# Reshaping an antibody Fv against an Oligoflexus ACT domain

The target is an ACT domain-containing protein from Oligoflexus, possibly just one domain of it.

Target sequence: MLYHAEILARDEEGVMERILRVFRHRGYSTRTLRATCDQEQNLIHIEIEGDSERPLSQLSLQIEKLCEVIEVTVGSLPAVLPKFESRGLNQVMRRPVYASSSRG

Starting Fv: VH: EVQLVQSGAEVKKPGASVKVSCKASGFTYKNPLVHWVRQRPGQGLEWIGWIIIRDGNAMFDPKFQGKARITVDASISTAYLELSRLRSDDTAVYYCSRGFLKYWGQGTLVTVSS VL: AVVMTQTPLSLPVTLGQPASISCKSSQSLFYGSFSYRLNWFQQRPGQSPKRLIYLLSNRDSGVPDRFSGSGSGTDFTLKISRVEAEDLGVYYCWQKGPFGGTFGQGTKLEIK

The predicted pose of the binder on its target:
């Protein structure tokens, strides 16, 4: 089934890795990831979409255990929802590419 | 068994301040987040802001910046909404809520009249 | 800023018949941080609001399956397949942003 997870967390170093590790280790594939930061409040809002055969309640319980996580909501995508978002494969959450490779 | 219990109704004069409390019980979250929502008589719901109880970080809808303060006393699992310089159009029921607006307090009527 | 507009503002219904409430956003919510975070709330007379639907179409526990949410882009709908007396009240859509949200004006569901 397709799922959507929404996570609000403190933007501590390594929080994204700790969150994604739960998804990977618990059998929740990740197709789309989107994050928005608020630097004044040191918060990160994370949306993850993917698929899994596992219960969604288990995912939310495991994410809630992380000390940086403030709130989490996990739900299924609608059964008849078209696959319009499947085109967002290039969502790389990275800093701007800098010119360090120009010395090569 | 998850409960949010708010303080009782208040009657205030214009220019005064009010402090509404919201006490949570039955919650085991490490970083509880509390929302505040306003409903003026005969009107719809308006989101005011939220606070993270453990560390006191708060965020507000721009409409309420400088009007509202949200504070916490984590030792008693209680969040507070404080409104300053009250006007008659601040008369409303004020709700606290948790769990992305899943759990709601009973509401606190604040009446501002001369 | 996203503005949520509900129609109708008042919806007279007959018990046992279907009802449909529309919510439109001033900006597209399709495919992005906003499109899956449309929620619906019910407020019965004299009661606190109650969340019915989260993440577009997911019913909260205890919500009857006669309630369904759907939509995409700017247009969203709450449907009640067969209205019951306990369904009277006001219904709000709510678009959740990353750090806040916006309610629609409400739709009052009333008999006759």
């Amino acid at each position: 089934m397709l799922y959507h997870a929404e996570i609000l967390a403190r933007d501590e170093e390594g929080v994204m890795e700790r969150i994604l590790r739960v998804f990977r280790h618990r059998g929740y594939s990740t197709r789309t990831l989107r994050a928005t930061c608020d630097q004044e409040q040191n918060l990160i809002h994370i949306e993850i979409e993917g698929d899994s055969e596992r219960p969604l309640s288990q995912l939310s319980l495991q994410i809630e255990k992380l000390c940086e996580v403030i709130e989490v909501t996990v739900g299924s995508l609608p059964a008849v929802l078209p696959k319009f978002e499947s085109r967002g494969l290039n969502q790389v959450m990275r800093r701007p590419v800098y010119a360090s490779s120009s010395r090569g | 068994e998850v409960q949010l219990v708010q303080s009782g109704a208040e009657v205030k004069k214009p220019g005064a301040s009010v402090k509404v409390s919201c006490k949570a019980s039955g919650f085991t979250y490490k970083n509880p987040l509390v929302h505040w929502v306003r409903q003026r008589p005969g009107q719809g719901l308006e989101w005011i802001g939220w606070i993270i109880i453990r560390d006191g970080n708060a965020m507000f809808d721009p409409k309420f910046q400088g009007k509202a303060r949200i504070t916490v006393d984590a030792s008693i699992s209680t969040a507070y909404l404080e409104l300053s310089r009250l006007r008659s159009d601040d008369t409303a029921v004020y709700y606290c809520s948790r769990g992305f607006l899943k759990y709601w307090g009973q509401g606190t009527l604040v009446t501002v009249s001369s | 800023a996203v503005v949520m507009t509900q129609t109708p503002l008042s919806l007279p219904v007959t018990l046992g018949q279907p009802a449909s409430i529309s919510c439109k956003s001033s900006q597209s919510l399709f495919y992005g941080s906003f499109s899956y975070r449309l929620n619906w709330f019910q407020q019965r007379p004299g009661q606190s609001p109650k969340r019915l639907i989260y993440l577009l179409s997911n019913r909260d526990s205890g919500v009857p399956d006669r309630f369904s949410g759907s939509g995409s882009g700017t247009d969203f709908t709450l449907k009640i397949s067969r209205v019951e007396a306990e369904d009277l009240g006001v219904y709000y859509c709510w678009q959740k942003g990353p750090f806040g949200g916006t309610f629609g004006q409400g739709t009052k569901l009333e008999i006759k």

The structures are models, and computation, not measurement, decides whether a substitution helps, hurts or makes no difference to binding. Residues are numbered sequentially along each chain, not by an antibody scheme. Binder residues carry VH or VL, and all others belong to the target.

The starting design lies mostly across the target's strands. VH Leu33, VH Ile52 and VH Phe100 cover the stretch from Ile70 to Thr73, while VL Phe99 rests on a patch including Leu8, Leu43 and His45. Salt bridges join VH Asp55 to Arg10, VL Lys96 to Glu6 and VL Arg37 to Glu47. VL Asn58 hydrogen-bonds to Ser76. Each step modifies the best design so far and is compared with it.

## The central strands and their edges

Step 1 changes VH Pro32 to Lys and VH Phe100 to Tyr, and the design is predicted to bind more tightly. The proline has no steady contact, whereas the lysine packs against Ile70. The tyrosine keeps only Glu71 of the phenylalanine's three partners. The added Ile70 contact may help, but the pose also shifts, and neither substitution is tested alone. Both are carried forward.

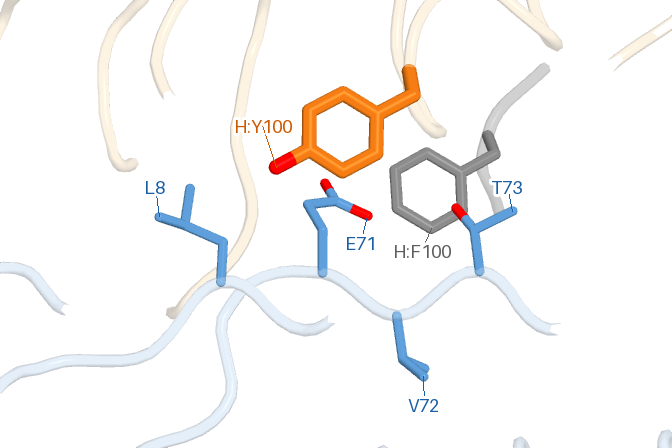
VH Phe100 to Tyr, with the old side chain in gray, the new one in orange, and target Leu8, Glu71, Val72 and Thr73 in blue. Here and below, any dashes link polar atoms that lie close in one sampled model; only those that persist from model to model count as bonds in the text.

Step 2 pairs VH Leu33 to Ile with VL Lys96 to Ile, and ranks far worse. VH Ile33 still touches Ile70 and Glu71, but VL Ile96 has no steady contact. The likelier cause is the lost salt bridge to Glu6, which a hydrocarbon side chain cannot replace.

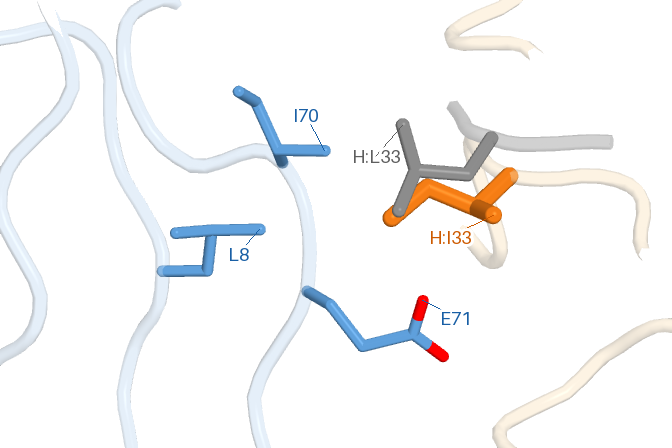
VH Leu33 to Ile, beside target Leu8, Ile70 and Glu71.

In step 3, VL Pro98 to Thr and VL Gly101 to Trp come out behind in the prediction. The threonine gives up the proline's contact with His45, and the tryptophan adds bulk without finding a partner. Neighboring VL Phe99 also loses Leu8, so the pair may disturb how this loop sits.

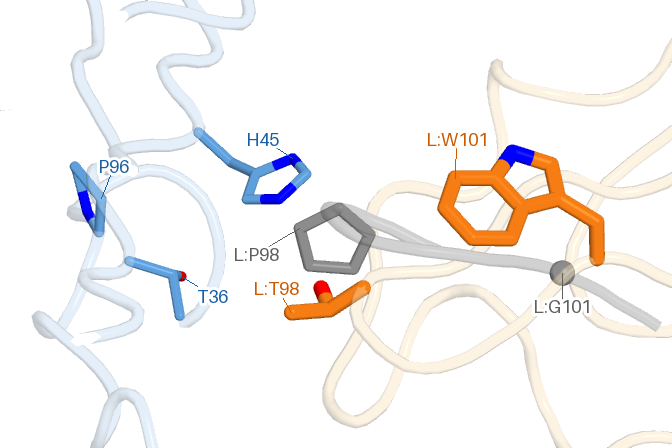
VL Pro98 to Thr and VL Gly101 to Trp, with target Thr36, His45 and Pro96.

Step 4, VH Met59 to Tyr with VL Asn58 to Val, is predicted to weaken binding greatly. The tyrosine keeps the methionine's Gln41 contact, hydrogen-bonds to that residue's backbone and reaches Leu43. The valine, however, only grazes Ser76, where the asparagine packs on Gly75 and bonds to both the backbone and side chain of Ser76. Losing these polar links probably outweighs any gain.

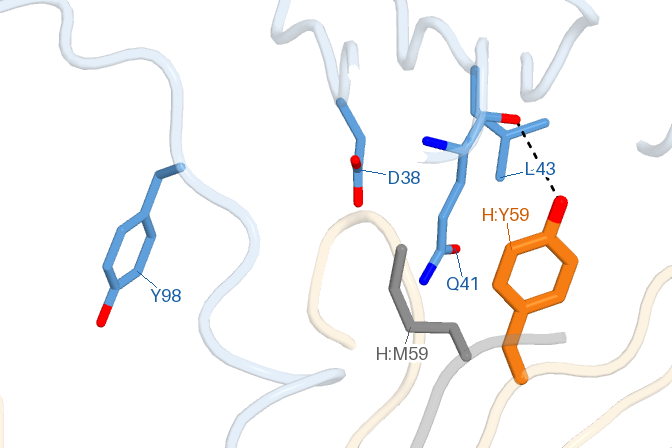
VH Met59 to Tyr, among target Asp38, Gln41, Leu43 and Tyr98.

## The first and third loops of VL

Step 5 changes VL Phe30 to Tyr and VL Gly32 to Ser, leaving predicted binding about the same. Neither position holds a steady target contact before or after, which plausibly explains the indifference. The design from step 1 stays in place.

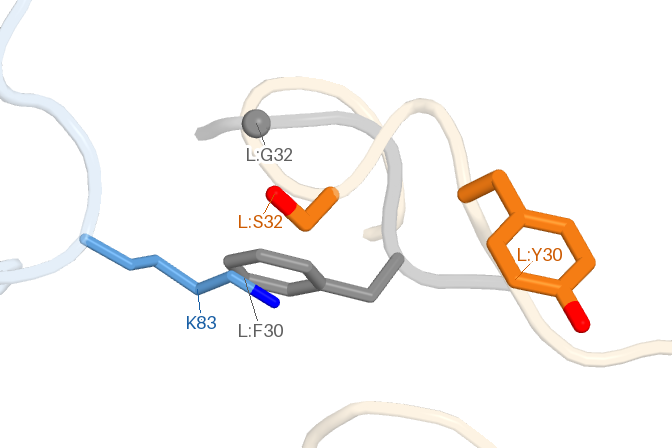
VL Phe30 to Tyr and VL Gly32 to Ser near target Lys83, with the old binder overlaid on the new pose.

With VL Tyr31 to Asp, step 6 also ranks about level. The ring leans on Arg34, while the aspartate makes no lasting contact despite its complementary charge. This ring contact appears dispensable, and the substitution is not kept.

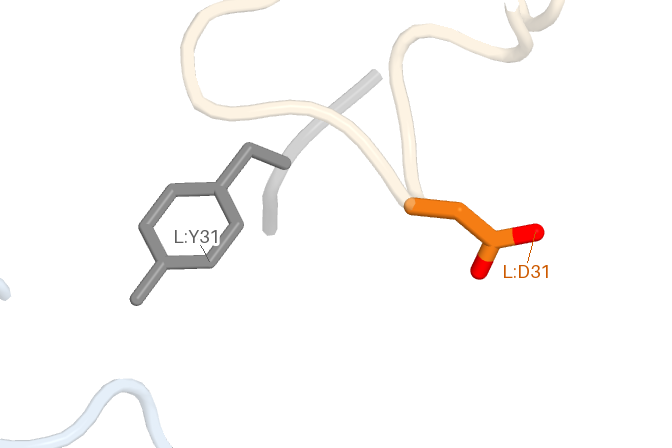
VL Tyr31 to Asp, with the old binder overlaid on the new pose and no target residue close enough to draw.

Step 7 combines VL Ser33 to Thr with VL Pro98 to Ile, and the prediction changes little. The threonine trades a hydrogen bond to Glu49 for packing against it, and the isoleucine keeps His45 while adding Thr36. As the pose shifts, VL Phe34 leaves His4 and Ile48, so gains and losses may cancel. Neither substitution is retained.

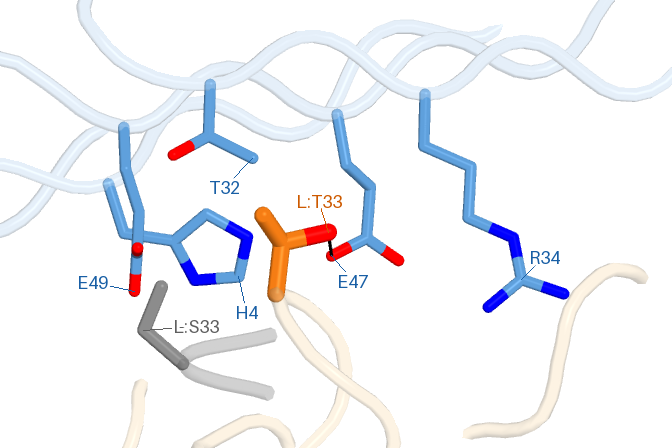
VL Ser33 to Thr, with target His4, Thr32, Arg34, Glu47 and Glu49.

Step 8 changes only VL Phe99 to Pro, and is predicted to bind more weakly. The phenyl ring spans Leu8, Asp38, Leu43 and His45, whereas proline holds none of them. This partly hydrophobic patch seems to need a side chain large enough to cover it, though proline may also constrain the loop.

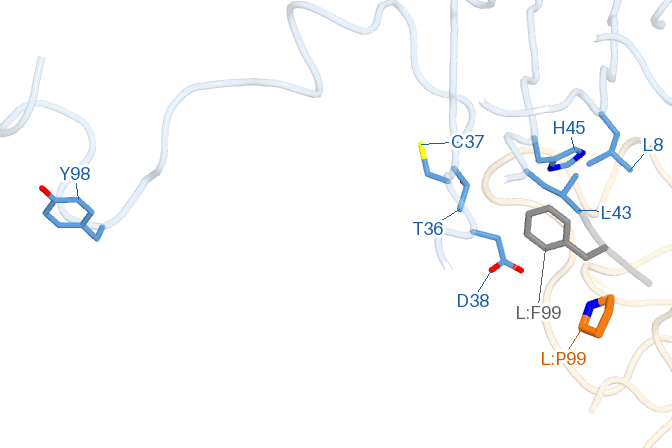
VL Phe99 to Pro, facing target Leu8, Asp38, Leu43 and His45 and their neighbors.

In step 9, VL Lys96 to Arg alone comes out ahead in the prediction. Both residues form a salt bridge with Glu6. The pose shifts, with VH Asn31 gaining a hydrogen bond to Glu71 and VL Arg37 also pairing with Glu6. Arginine's flat guanidinium group may meet the carboxylate in a more favorable geometry. Together with step 2, this suggests that the position needs a positive charge and that its shape matters too. The arginine joins the best design so far.

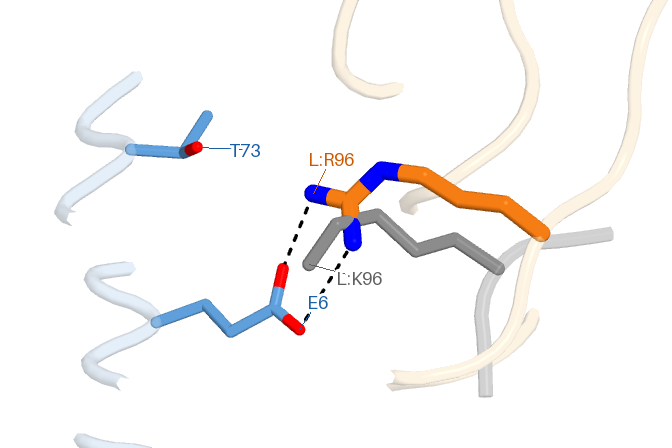
VL Lys96 to Arg, beside target Glu6 and Thr73.

## Around target His4, Glu47 and Thr73

Step 10, VL Tyr31 to Pro with VL Leu55 to Glu, ranks worse. The proline removes only a faint touch on Arg34. The glutamate keeps the leucine's Thr73 contact and hydrogen-bonds to His4, but loses Val74 and brings negative charge close to Glu6. Since VL Tyr31 proves replaceable in step 6, repulsion is the stronger suspect, although a backbone effect of proline remains possible.

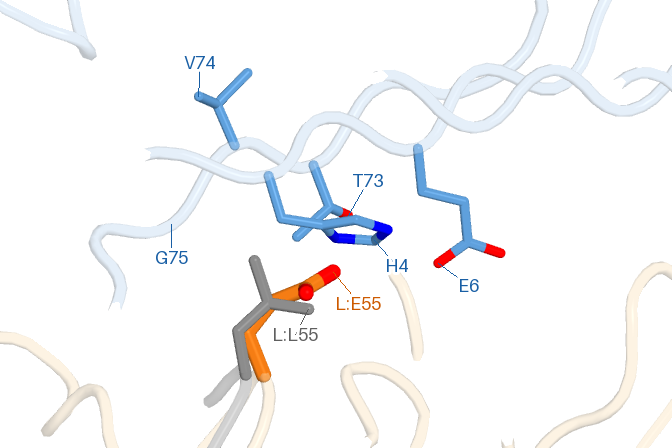
VL Leu55 to Glu, with target His4, Glu6, Thr73, Val74 and Gly75.

Step 11 changes VL Ser33 to Leu and VL Arg37 to Tyr, which together are predicted to strengthen binding. The serine's hydrogen bonds to His4 and Glu47 give way to leucine packing on Glu47. The arginine's salt bridges to Glu6 and Glu47 disappear, but the tyrosine packs against both and against His4, and hydrogen-bonds to His4 and Glu47. VL Phe99 also picks up Leu8. A ring with a polar tip may fit this cluster better than another charge, though the credit belongs to the pair. Both are carried forward.

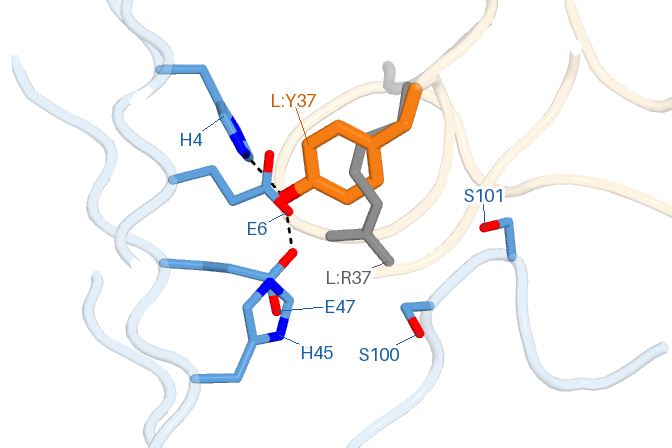
VL Arg37 to Tyr, with target His4, Glu6, His45 and Glu47 among the residues drawn.

In step 12, VL Tyr36 to Trp makes little difference to the ranking. The tyrosine has no steady contact at this stage, while the larger indole reaches Leu77, Pro78 and Pro82 in a shifted pose. The contacts do not explain why this brings no gain, and the tyrosine stays.

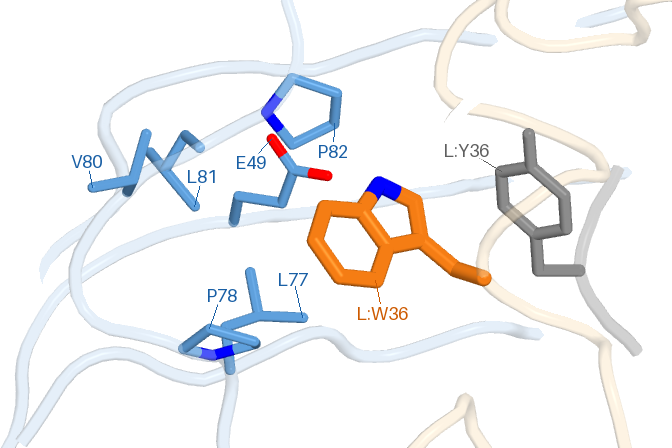
VL Tyr36 to Trp, near target Glu49, Leu77, Pro78 and Pro82 and their neighbors.

Step 13 brings VL Tyr54 to Glu and VL Asn58 to Leu, and falls far behind in the prediction. The framework tyrosine packs on Thr73 and bonds to the Val74 backbone, while glutamate merely brushes Thr73. The leucine loses the asparagine's hold on Gly75 and Ser76. As in step 4, a nonpolar residue replacing VL Asn58 accompanies a large drop, hinting that its hydrogen bonds matter, though it is never changed alone.

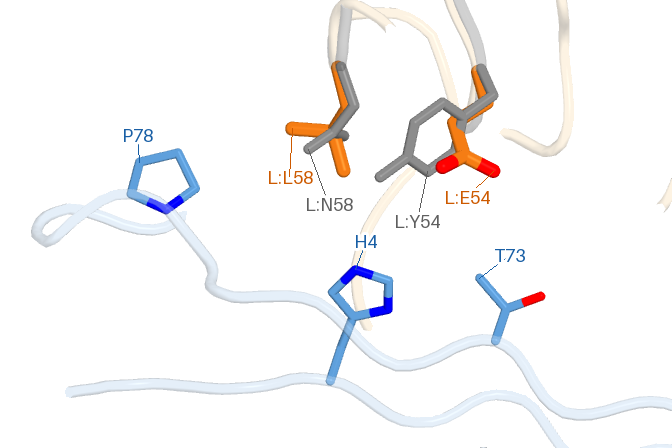
VL Tyr54 to Glu and VL Asn58 to Leu near target His4, Thr73 and Pro78, with the old binder overlaid on the new pose.

Step 14 changes VL Tyr37 to Ser and VL Tyr54 to Asp, and is predicted to bind more weakly. The serine hydrogen-bonds to Glu6 and the aspartate to Thr73, but both rings' packing is gone, along with their bonds to His4, Glu47 and Val74. Small polar groups apparently cannot make up for that coverage.

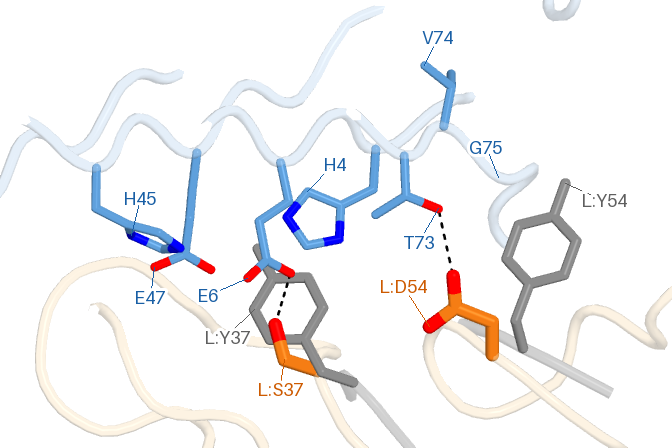
VL Tyr37 to Ser and VL Tyr54 to Asp, with target His4, Glu6, Glu47, Thr73 and Val74 among the residues drawn.

In step 15, VH Gly99 to Asp with VL Tyr37 to Ile ranks far worse. The aspartate, like the glycine, only skims Glu71, and its charge may be unwelcome there. The isoleucine makes glancing contact with His4 and Glu6 and loses the tyrosine's hydrogen bonds. Read alongside step 14, this suggests that VL position 37 benefits from having both a ring and a hydroxyl.

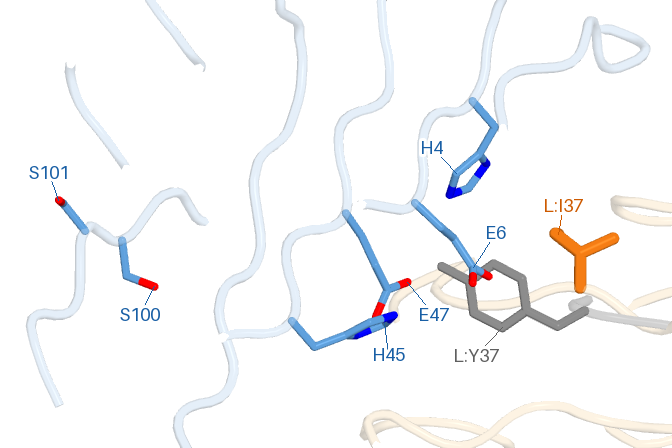
VL Tyr37 to Ile, facing target His4, Glu6, His45 and Glu47 and their neighbors.

Step 16, VH Tyr100 to Leu with VL Ser57 to Gly, is predicted to weaken binding. The leucine still packs on Glu71, and the glycine loses only marginal contacts with Ser76 and Pro78. These local changes explain little, but the pose moves, costing VH Asn31 its bond to Glu71 and VH Lys30 its contact with Glu64.

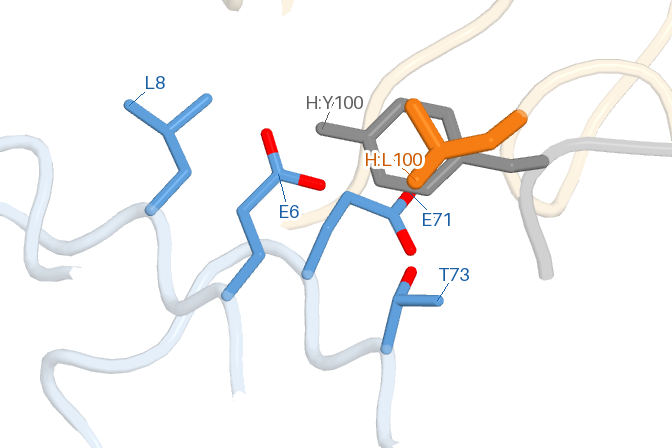
VH Tyr100 to Leu, with target Glu6, Leu8, Glu71 and Thr73.

## The whole interface

The best design overall comes from step 11. It carries VH Pro32 to Lys, VH Phe100 to Tyr, VL Ser33 to Leu, VL Arg37 to Tyr and VL Lys96 to Arg. It ranks far better than the start, and its interface is predicted with confidence.

Final Fv: VH: EVQLVQSGAEVKKPGASVKVSCKASGFTYKNKLVHWVRQRPGQGLEWIGWIIIRDGNAMFDPKFQGKARITVDASISTAYLELSRLRSDDTAVYYCSRGYLKYWGQGTLVTVSS VL: AVVMTQTPLSLPVTLGQPASISCKSSQSLFYGLFSYYLNWFQQRPGQSPKRLIYLLSNRDSGVPDRFSGSGSGTDFTLKISRVEAEDLGVYYCWQRGPFGGTFGQGTKLEIK

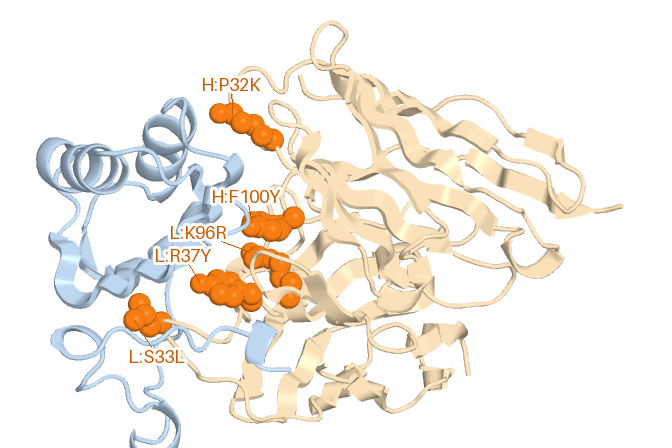
The final complex, with the target in pale blue, the binder in pale orange and the side chains that differ from the start as orange spheres.

## What this target wants

The clearest preferences in the predictions, each isolated by a single substitution, are arginine over lysine at VL position 96, opposite Glu6, and phenylalanine over proline at VL position 99, covering Leu8 and Leu43.

Paired substitutions give more tentative guidance. The predictions favor side chains that both pack and hydrogen-bond: VL Tyr37 at His4 and Glu47, with VL Leu33 alongside, VL Tyr54 at Thr73 and Val74, and VL Asn58 at Gly75 and Ser76. They also favor VH Lys32 and VH Tyr100 together along Ile70 and Glu71, where the final model has the lysine bonding to the backbone of Cys67, Val69 and Ile70.

The predictions argue against acidic residues near Glu6 and possibly Glu71, aliphatic replacements for the residues that bond to Glu6 or Ser76, and shrinking the rings that cover the strands. The substitutions at the periphery, at VL positions 30 to 32 and 36, bring no predicted gain.